User: A lysine on one helix of my target, an actinomycete monooxygenase, meets both chains of an antibody Fv.

The target sequence is: MAEPETFRAVLHMEITPGTGQEFEETWRDIARTISEQPANLGQWLLRESGSEGSYYVMTDWADEASFREFELSAPHVENRKRLGRYRRAGSMATMRLIGRAGLEAA

The starting Fv is: VH: QVQLQQSGPRLVRPSQTLSLTCAISGDSITNSFSSWSWIRQSPSRGLEWLGRTVVYNSGLNYYAVSVKSRITVNPDTSRNQFTLQLNSVTPEDTALYYCAREGDDKRQVGLFDYWGQGTLVTVSS VL: QSALTQPASVSGSPGQSITISCTGTSSDVGGYNLVSWYQQHPDKAPKVLLYDVSKRPSGVSSRFSGSKSGNTASLTISGLQAEDQADYHCSSYTSSKEWVFGGGTKLTVL

This is the structural model for those sequences.
Amino acid sequence: MAEPETFRAVLHMEITPGTGQEFEETWRDIARTISEQPANLGQWLLRESGSEGSYYVMTDWADEASFREFELSAPHVENRKRLGRYRRAGSMATMRLIGRAGLEAA
Amino acid sequence: QVQLQQSGPRLVRPSQTLSLTCAISGDSITNSFSSWSWIRQSPSRGLEWLGRTVVYNSGLNYYAVSVKSRITVNPDTSRNQFTLQLNSVTPEDTALYYCAREGDDKRQVGLFDYWGQGTLVTVSS
Amino acid sequence: QSALTQPASVSGSPGQSITISCTGTSSDVGGYNLVSWYQQHPDKAPKVLLYDVSKRPSGVSSRFSGSKSGNTASLTISGLQAEDQADYHCSSYTSSKEWVFGGGTKLTVL
Repeated sequence: MAEPETFRAVLHMEITPGTGQEFEETWRDIARTISEQPANLGQWLLRESGSEGSYYVMTDWADEASFREFELSAPHVENRKRLGRYRRAGSMATMRLIGRAGLEAA
Repeated sequence: QVQLQQSGPRLVRPSQTLSLTCAISGDSITNSFSSWSWIRQSPSRGLEWLGRTVVYNSGLNYYAVSVKSRITVNPDTSRNQFTLQLNSVTPEDTALYYCAREGDDKRQVGLFDYWGQGTLVTVSS
Repeated sequence: QSALTQPASVSGSPGQSITISCTGTSSDVGGYNLVSWYQQHPDKAPKVLLYDVSKRPSGVSSRFSGSKSGNTASLTISGLQAEDQADYHCSSYTSSKEWVFGGGTKLTVL
């Protein structure tokens, strides 16, 4: 069967110095609610190697429409405000997974 | 420091397209944490949000259900501006039209913090 | 076709407090904390007074406060001044991902 193209959102965030632990805890709390969305396929919080205060927040979705519906939902607008408290700078990119290699058994 | 400067015609005939432009200074239309909206005001309906464009990520747009069959909001990143096009206008579209920024430097979503000066558009034969 | 209900007018004397109500539904005012208030003087664009029900942007006087209970949000202006004479609009984000506004309230300062 053809595998649907996963839609990926990657948010880069520079966090106010000294607030990393609070940010990470807030992300974990929000992630639990995102995990309950049927269209959400995965979430990752990454800290950039060698750069304290620089994080990447990644989410995978069944399609772009589902991501946008969730992104603009009023509950998630409230969640974005909770995370945004810590952010000094950032950007977001969206993409589609068009290939992967090495993991066929899962 | 952020200013939104509107331009466009003030008189439009029924069935034509209403077109307005909002030029941005003191901020970039590609700001990753802002969206850019059109809002109109009339005596009968008060303030009415029409739609937004979110440019930082491919120019996605979202429109009020009441107008979505007739509206387009277009960003122009090279000129740091965005436009409203409302097709097939009727006299009920007569209103004072505003552009506005949703959000601020701190990503305070849910707040229209800068507004254009307003353009009164009359739709009349 | 205002989605949110506000009184058409309200009045008060200098130094008094007044409250303007904004009633919606569980799909907007009642369901989320995404209510904002705008002040509009004649021939001017609206200016934000409050967001997130009760938060004030920088530069807005503490005489302006906000609250909500159930499906009704309230703007309170204490220590009423002549310059407060203006139109006041509430707004809310909705479960349909739109912004909706009240019909506006004309405040007259006597």

How do they fit together?

Expert: That lysine, target K81, forms a salt bridge with light-chain D52 and a backbone hydrogen bond with heavy-chain V109. The light chain covers the helical surface from target E69 to K81, while the heavy chain also reaches target R68, R87, G90 and M92. Numbering is sequential along each chain, without an antibody scheme. All structures and binding effects here are computed predictions, not experimental findings.

User: Call the best design so far the parent sequence. Does heavy-chain N57G/light-chain Y32L strengthen its hold on the target?

Expert: No, predicted binding gets weaker. Heavy-chain N57 only grazes target R68, M92 and T94, whereas light-chain Y32 rests against target A74 and P75. Leucine may cover that patch less well than a ring, but the variant has no reliable pose, and either mutation could be responsible.

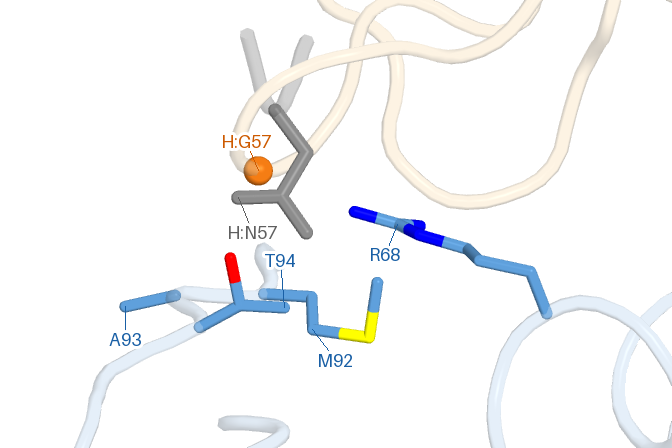
Heavy-chain N57G is shown near target R68, M92 and T94, with the old side chain gray, the new residue orange and the target blue. Dashes in these pictures mark polar contacts in a single prediction; only those that persist from model to model count as bonds in the text.

User: Does heavy-chain S58E give the target a stronger partner than the parent sequence?

Expert: No, a weaker one is predicted. This CDR-H2 serine lies at the edge of target R68, where glutamate might seem a natural match. No dependable pose emerges, and the contacts do not explain the loss.

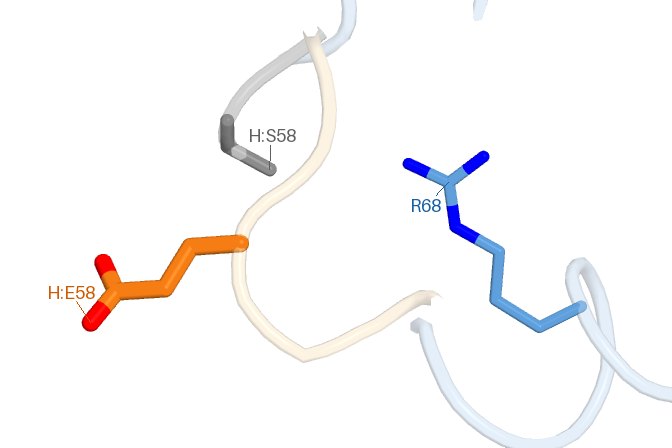
Heavy-chain S58E is overlaid on the parent pose beside target R68.

User: I only have budget for variants that improve binding. Does heavy-chain S32R qualify?

Expert: It doesn't; predicted binding goes down. The CDR-H1 serine brushes target G90 and S91. Arginine's placement is uncertain, but its positive charge may be unwelcome near target R87.

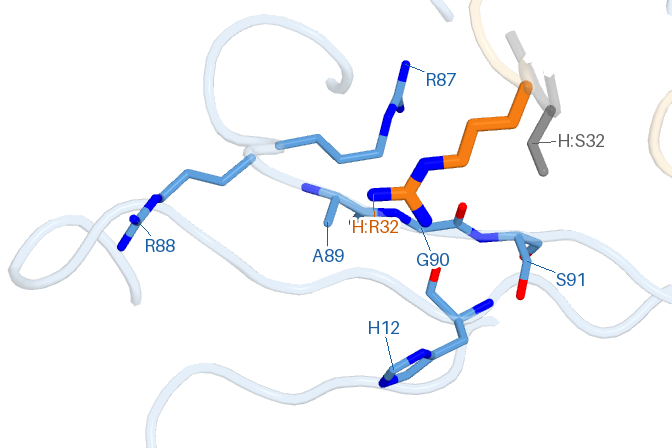
Heavy-chain S32R is overlaid on the parent pose near target R87, G90 and S91.

User: Good or bad for binding: heavy-chain S32R/light-chain D52G?

Expert: Very bad, in the prediction, with no trustworthy pose. Glycine removes the CDR-L2 carboxylate that pairs with target K81. Since heavy-chain S32R alone costs less, losing that salt bridge probably adds to the damage.

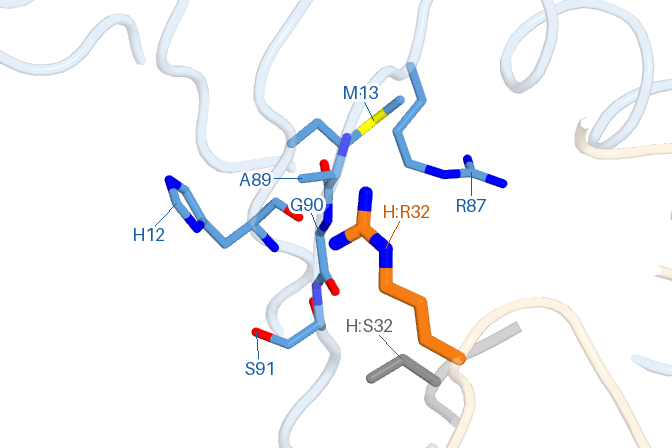
Heavy-chain S32R is placed on the parent pose near target H12, R87 and S91.

User: Rate heavy-chain Y56F/light-chain Y32R: helps, hurts, or neutral?

Expert: It hurts predicted binding severely. Heavy-chain Y56, which lies against target M92, loses its hydroxyl, and the light-chain ring over target A74 and P75 becomes a flexible cation. That seems a poor match for a nonpolar patch, though the new geometry is unresolved and neither mutation is tested alone.

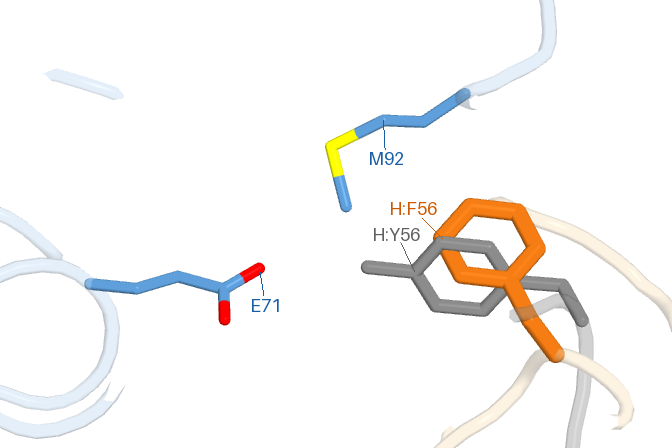
Heavy-chain Y56F is overlaid on the parent pose near target E71 and M92.

User: Does heavy-chain L60E strengthen the hold on the target?

Expert: No, predicted binding stays roughly where it is, so the parent sequence stands. Leucine leans on target R68, while glutamate finds no lasting contact despite its opposite charge. Heavy-chain N57 now settles against that arginine, perhaps compensating.

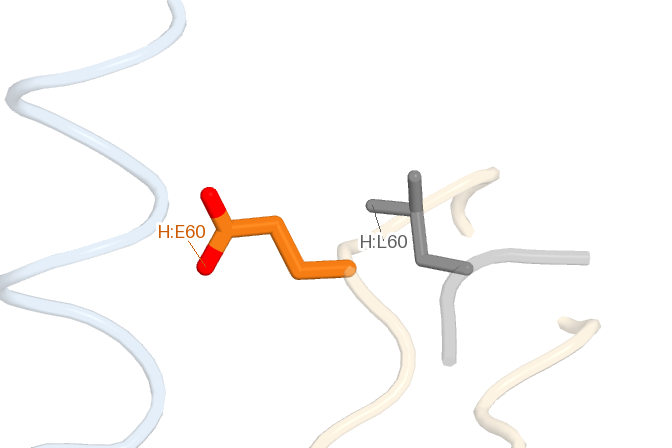
Heavy-chain L60E is shown with the parent laid onto the new pose and no target residue close enough to draw.

User: Could you check whether light-chain L34I/Y93L makes a stronger partner?

Expert: It makes a weaker one, as modelled. Light-chain L34 nestles among target A74, V77, E78 and K81. Light-chain Y93 contacts target L72, A74 and V77 and hydrogen-bonds to the target L72 backbone. Leucine's side chain cannot supply that bond, and isoleucine branches differently, so either could spoil the fit. The new contacts are uncertain.

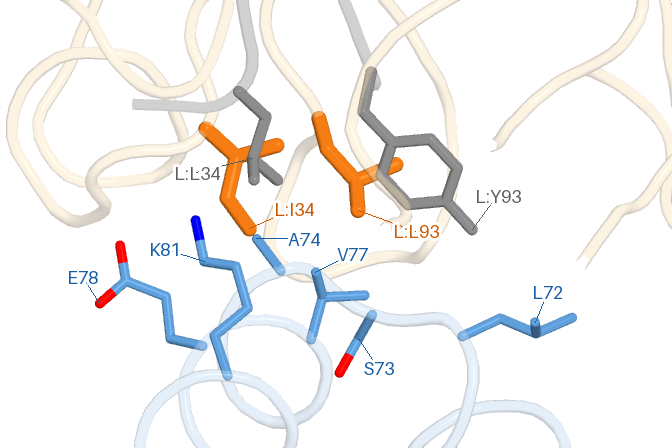
Light-chain L34I/Y93L is shown with target L72, A74, V77, E78 and K81.

User: Does heavy-chain K106S/light-chain D52Q earn a place in my budget?

Expert: It doesn't; computed binding drops sharply, leaving no credible pose. Heavy-chain K106 only skims target G84, while light-chain D52 pairs with target K81. Neutral glutamine cannot keep that salt bridge, making it the likelier culprit, although this step cannot separate the two.

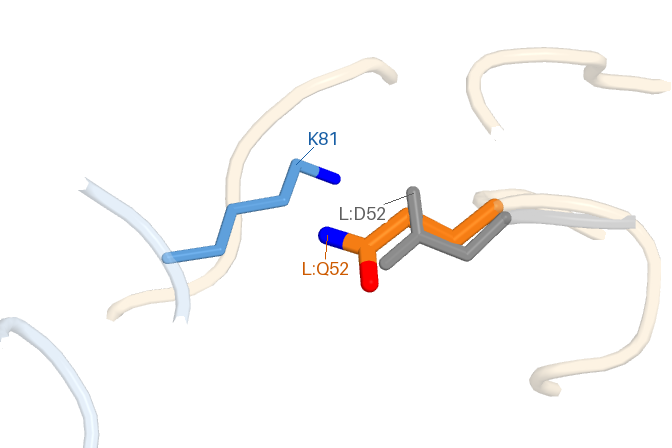
Light-chain D52Q is overlaid on the parent pose beside target K81.

User: Good or bad: heavy-chain F33Y/light-chain Y32L?

Expert: Very bad for predicted binding. The heavy-chain ring against target R87 and G90 gains a hydroxyl, and the light-chain ring against target A74 and P75 disappears. The variant cannot be placed reliably. Every replacement of light-chain Y32 so far accompanies a loss, suggesting its ring matters, but each comes with another mutation.

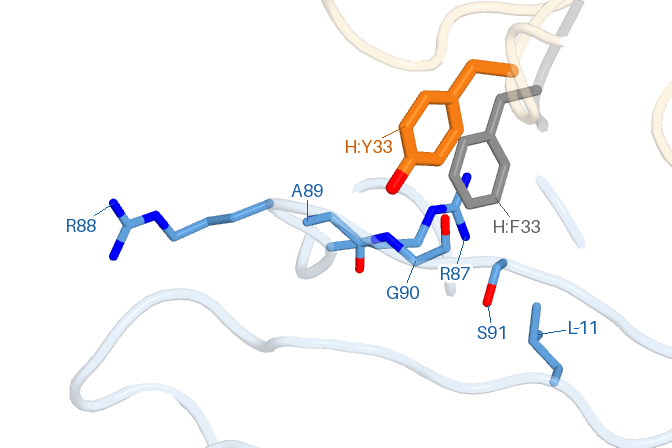
Heavy-chain F33Y is overlaid on the parent pose near target L11, R87 and G90.

User: Does heavy-chain K106G help, hurt, or do neither?

Expert: It helps predicted binding, and this variant becomes the parent sequence. The CDR-H3 lysine only grazes target G84, and glycine lightly meets target R80, K81 and G84. With no firm new contact, the gain may come from removing a positive charge near a basic surface, or from letting the loop bend more freely.

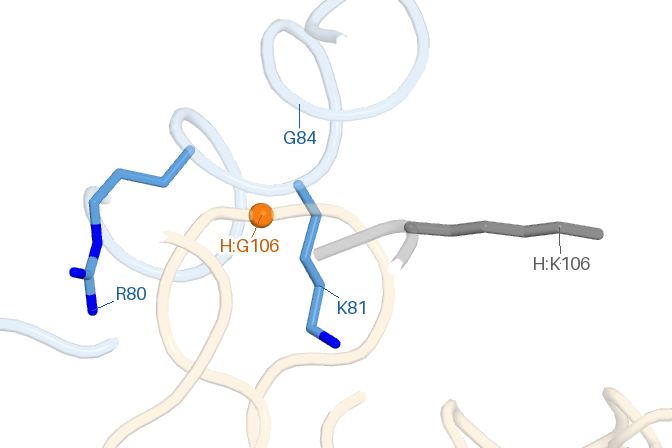
Heavy-chain K106G is shown near target R80, K81 and G84, with the parent laid onto the new pose.

User: Does heavy-chain S32L/light-chain N33S tighten the hold?

Expert: No, expected binding is about the same, and neither mutation is kept. Leucine rests on target G90 and S91, where the serine has no stable contact, and light-chain position 33 keeps its backbone hydrogen bond to target E78. Heavy-chain F33 and N57 gain packing against target L11 and E71 respectively, and heavy-chain Y56 hydrogen-bonds to target R80. Added contacts need not improve a design.

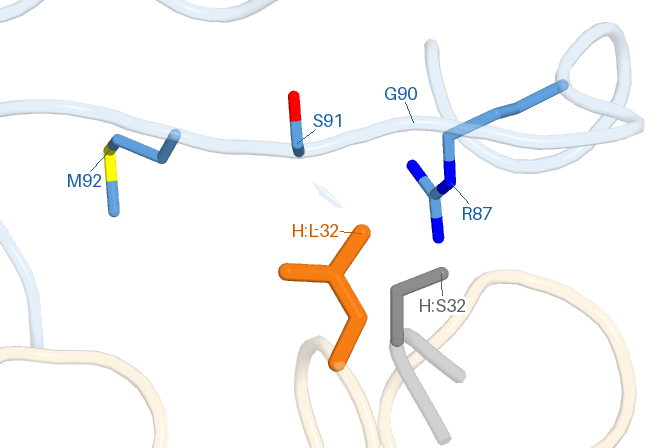
Heavy-chain S32L is shown with target R87, G90, S91 and M92.

User: Does light-chain L34W/K97M give the target a stronger partner?

Expert: No, a far weaker one is predicted, without a convincing pose. Tryptophan may be too large for leucine's place among target A74, V77, E78 and K81. Light-chain K97 lies along target E69, L72 and S73, and methionine forfeits its salt bridge to that glutamate. Either change could account for the loss.

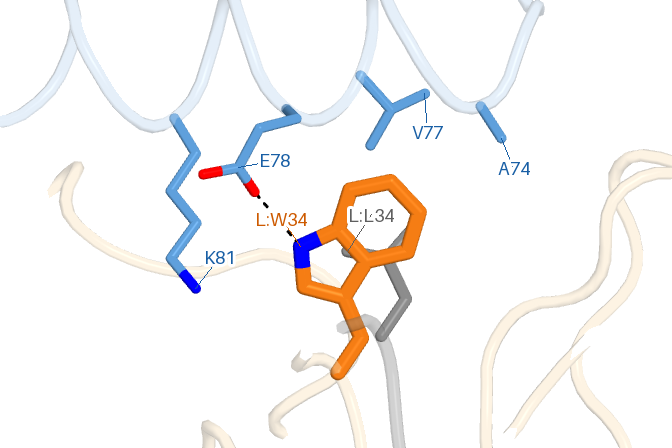
Light-chain L34W is shown with target A74, V77, E78 and K81.

User: Does light-chain D52L qualify for my budget?

Expert: It doesn't; predicted binding falls steeply. Leucine resembles aspartate in shape but has no charge to offer target K81. Although its placement is unresolved, this step isolates the position and supports the inference that the salt bridge matters.

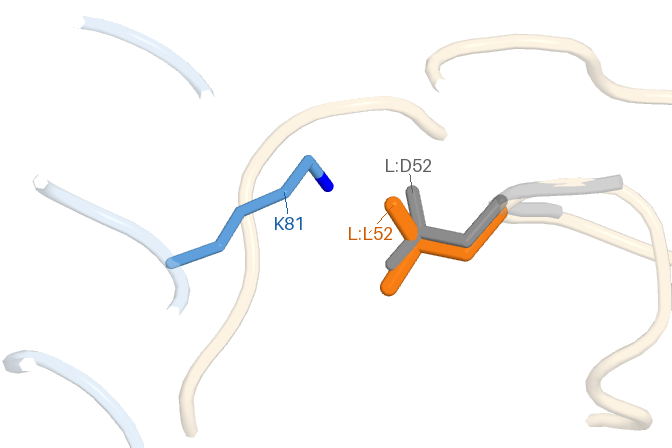
Light-chain D52L is overlaid on the parent pose beside target K81.

User: Good or bad for binding: heavy-chain Y56V/L60E?

Expert: Very bad, as modelled. In this parent sequence, heavy-chain Y56 only brushes target R80 and M92, and heavy-chain L60 leans on target R68. Heavy-chain L60E alone is neutral in the starting design, so suspicion falls on valine or the combination. No reliable pose results, and the tyrosine's light contacts do not explain so large a drop.

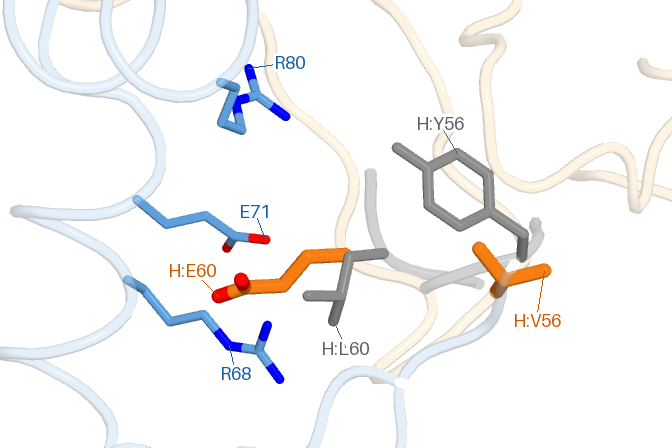
Heavy-chain Y56V/L60E is overlaid on the parent pose near target R68, E71 and R80.

User: Rate heavy-chain L60Y/R107D: helps, hurts, or neutral?

Expert: It helps in the prediction, and both mutations enter the parent sequence. Tyrosine keeps leucine's contact with target R68, offering a ring that suits arginine's flat charged group. Heavy-chain R107 hovers by target G84, R85 and R87, whereas aspartate makes a backbone hydrogen bond to target K81. Reversing the charge plausibly suits this basic patch, but neither mutation can take sole credit.

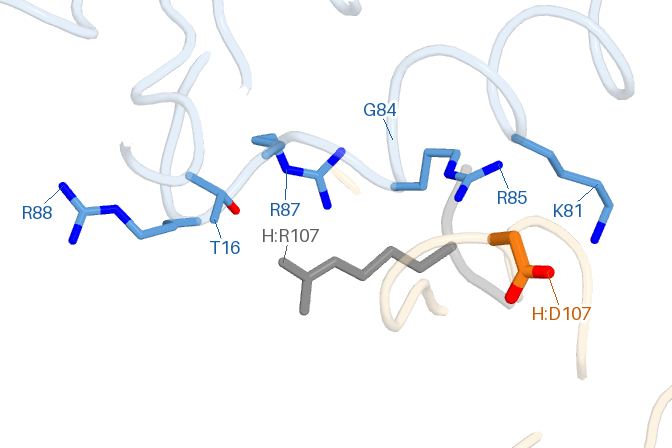
Heavy-chain R107D is shown with target K81, G84, R85 and R87.

User: Does heavy-chain Y60E/D107W strengthen the hold?

Expert: No, predicted binding gets much weaker. The ring against target R68 is lost, and a bulky neutral residue replaces the aspartate whose backbone bonds to target K81. Crowding or lost charge attraction could contribute, but with paired mutations and no dependable pose, the cause stays open.

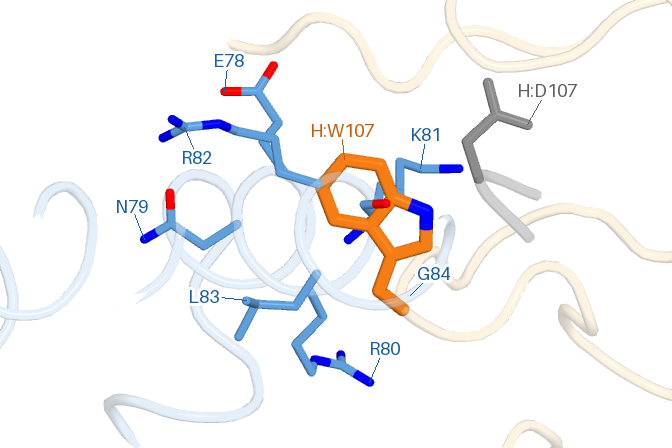
Heavy-chain D107W is overlaid on the parent pose near target R80, K81 and G84.

User: Could you check whether heavy-chain F33S/N57G makes a stronger partner?

Expert: Yes, a stronger partner is predicted, and both mutations are kept. Serine gives up phenylalanine's packing against target L11, R87, G90 and S91. Asparagine contacts target R68 and hydrogen-bonds to target T94, while glycine merely skims target M92 and T94. However, neighboring heavy-chain S58 gains hydrogen bonds to target R68 and T94, reaching the latter through both side chain and backbone. Glycine may let CDR-H2 settle differently, though this step isolates neither mutation.

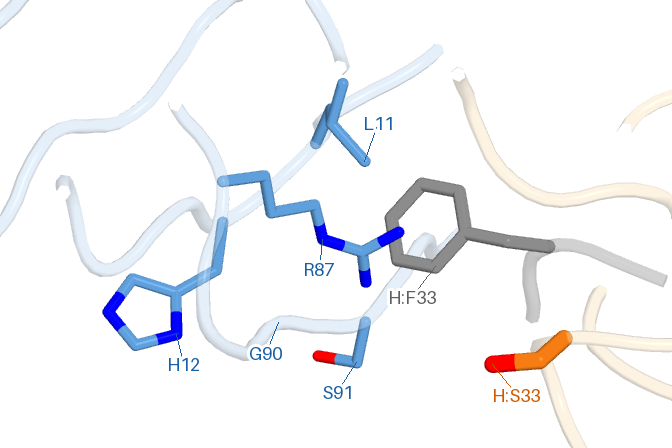
Heavy-chain F33S is shown with target L11, R87, G90 and S91.

User: Which design ranks highest overall?

Expert: The one carrying heavy-chain F33S/N57G/L60Y/K106G/R107D, with the light chain unchanged. Its predicted binding is far better than the starting design's, with moderate confidence in the modelled interface.

Its sequence is: VH: QVQLQQSGPRLVRPSQTLSLTCAISGDSITNSSSSWSWIRQSPSRGLEWLGRTVVYGSGYNYYAVSVKSRITVNPDTSRNQFTLQLNSVTPEDTALYYCAREGDDGDQVGLFDYWGQGTLVTVSS VL: QSALTQPASVSGSPGQSITISCTGTSSDVGGYNLVSWYQQHPDKAPKVLLYDVSKRPSGVSSRFSGSKSGNTASLTISGLQAEDQADYHCSSYTSSKEWVFGGGTKLTVL

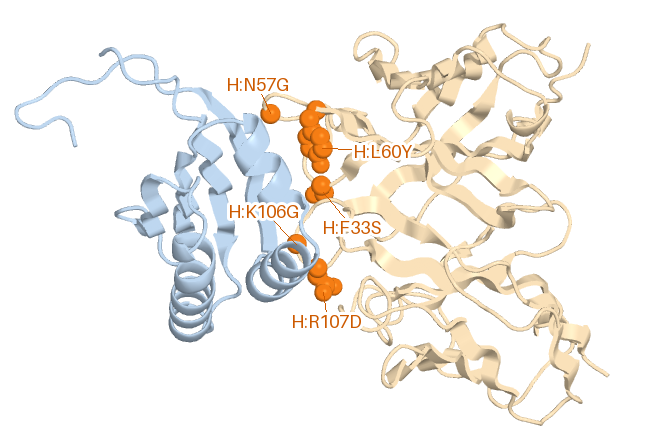
The whole complex shows the target in pale blue, the Fv in pale orange and the side chains that differ from the start as orange spheres.

User: What does this target want from a binder?

Expert: The predictions favor an acidic partner for target K81, most clearly aspartate at light-chain position 52. They also favor keeping the fit over target L72, A74, P75 and V77, with tyrosines at light-chain 32 and 93 and leucine at 34, alongside light-chain K97 facing target E69. Evidence for those positions comes from paired mutations.

In CDR-H3, they favor glycine at heavy-chain 106 within an acidic loop. Heavy-chain D104 and D105 form salt bridges with target R80 and R87 respectively, while heavy-chain D107 and V109 make backbone hydrogen bonds to target K81. Around CDR-H2, the favored design retains heavy-chain Y56, places G57 beside a hydrogen-bonding S58 that reaches target E64, R68 and T94, and covers target R68 and L72 with heavy-chain Y60 and Y62.

The predictions argue against neutralizing light-chain D52, putting positive charges near the target's basic stretch from R80 to R87, or placing glutamate at heavy-chain 58. Less certainly, they disfavor tryptophan at light-chain 34 or heavy-chain 107.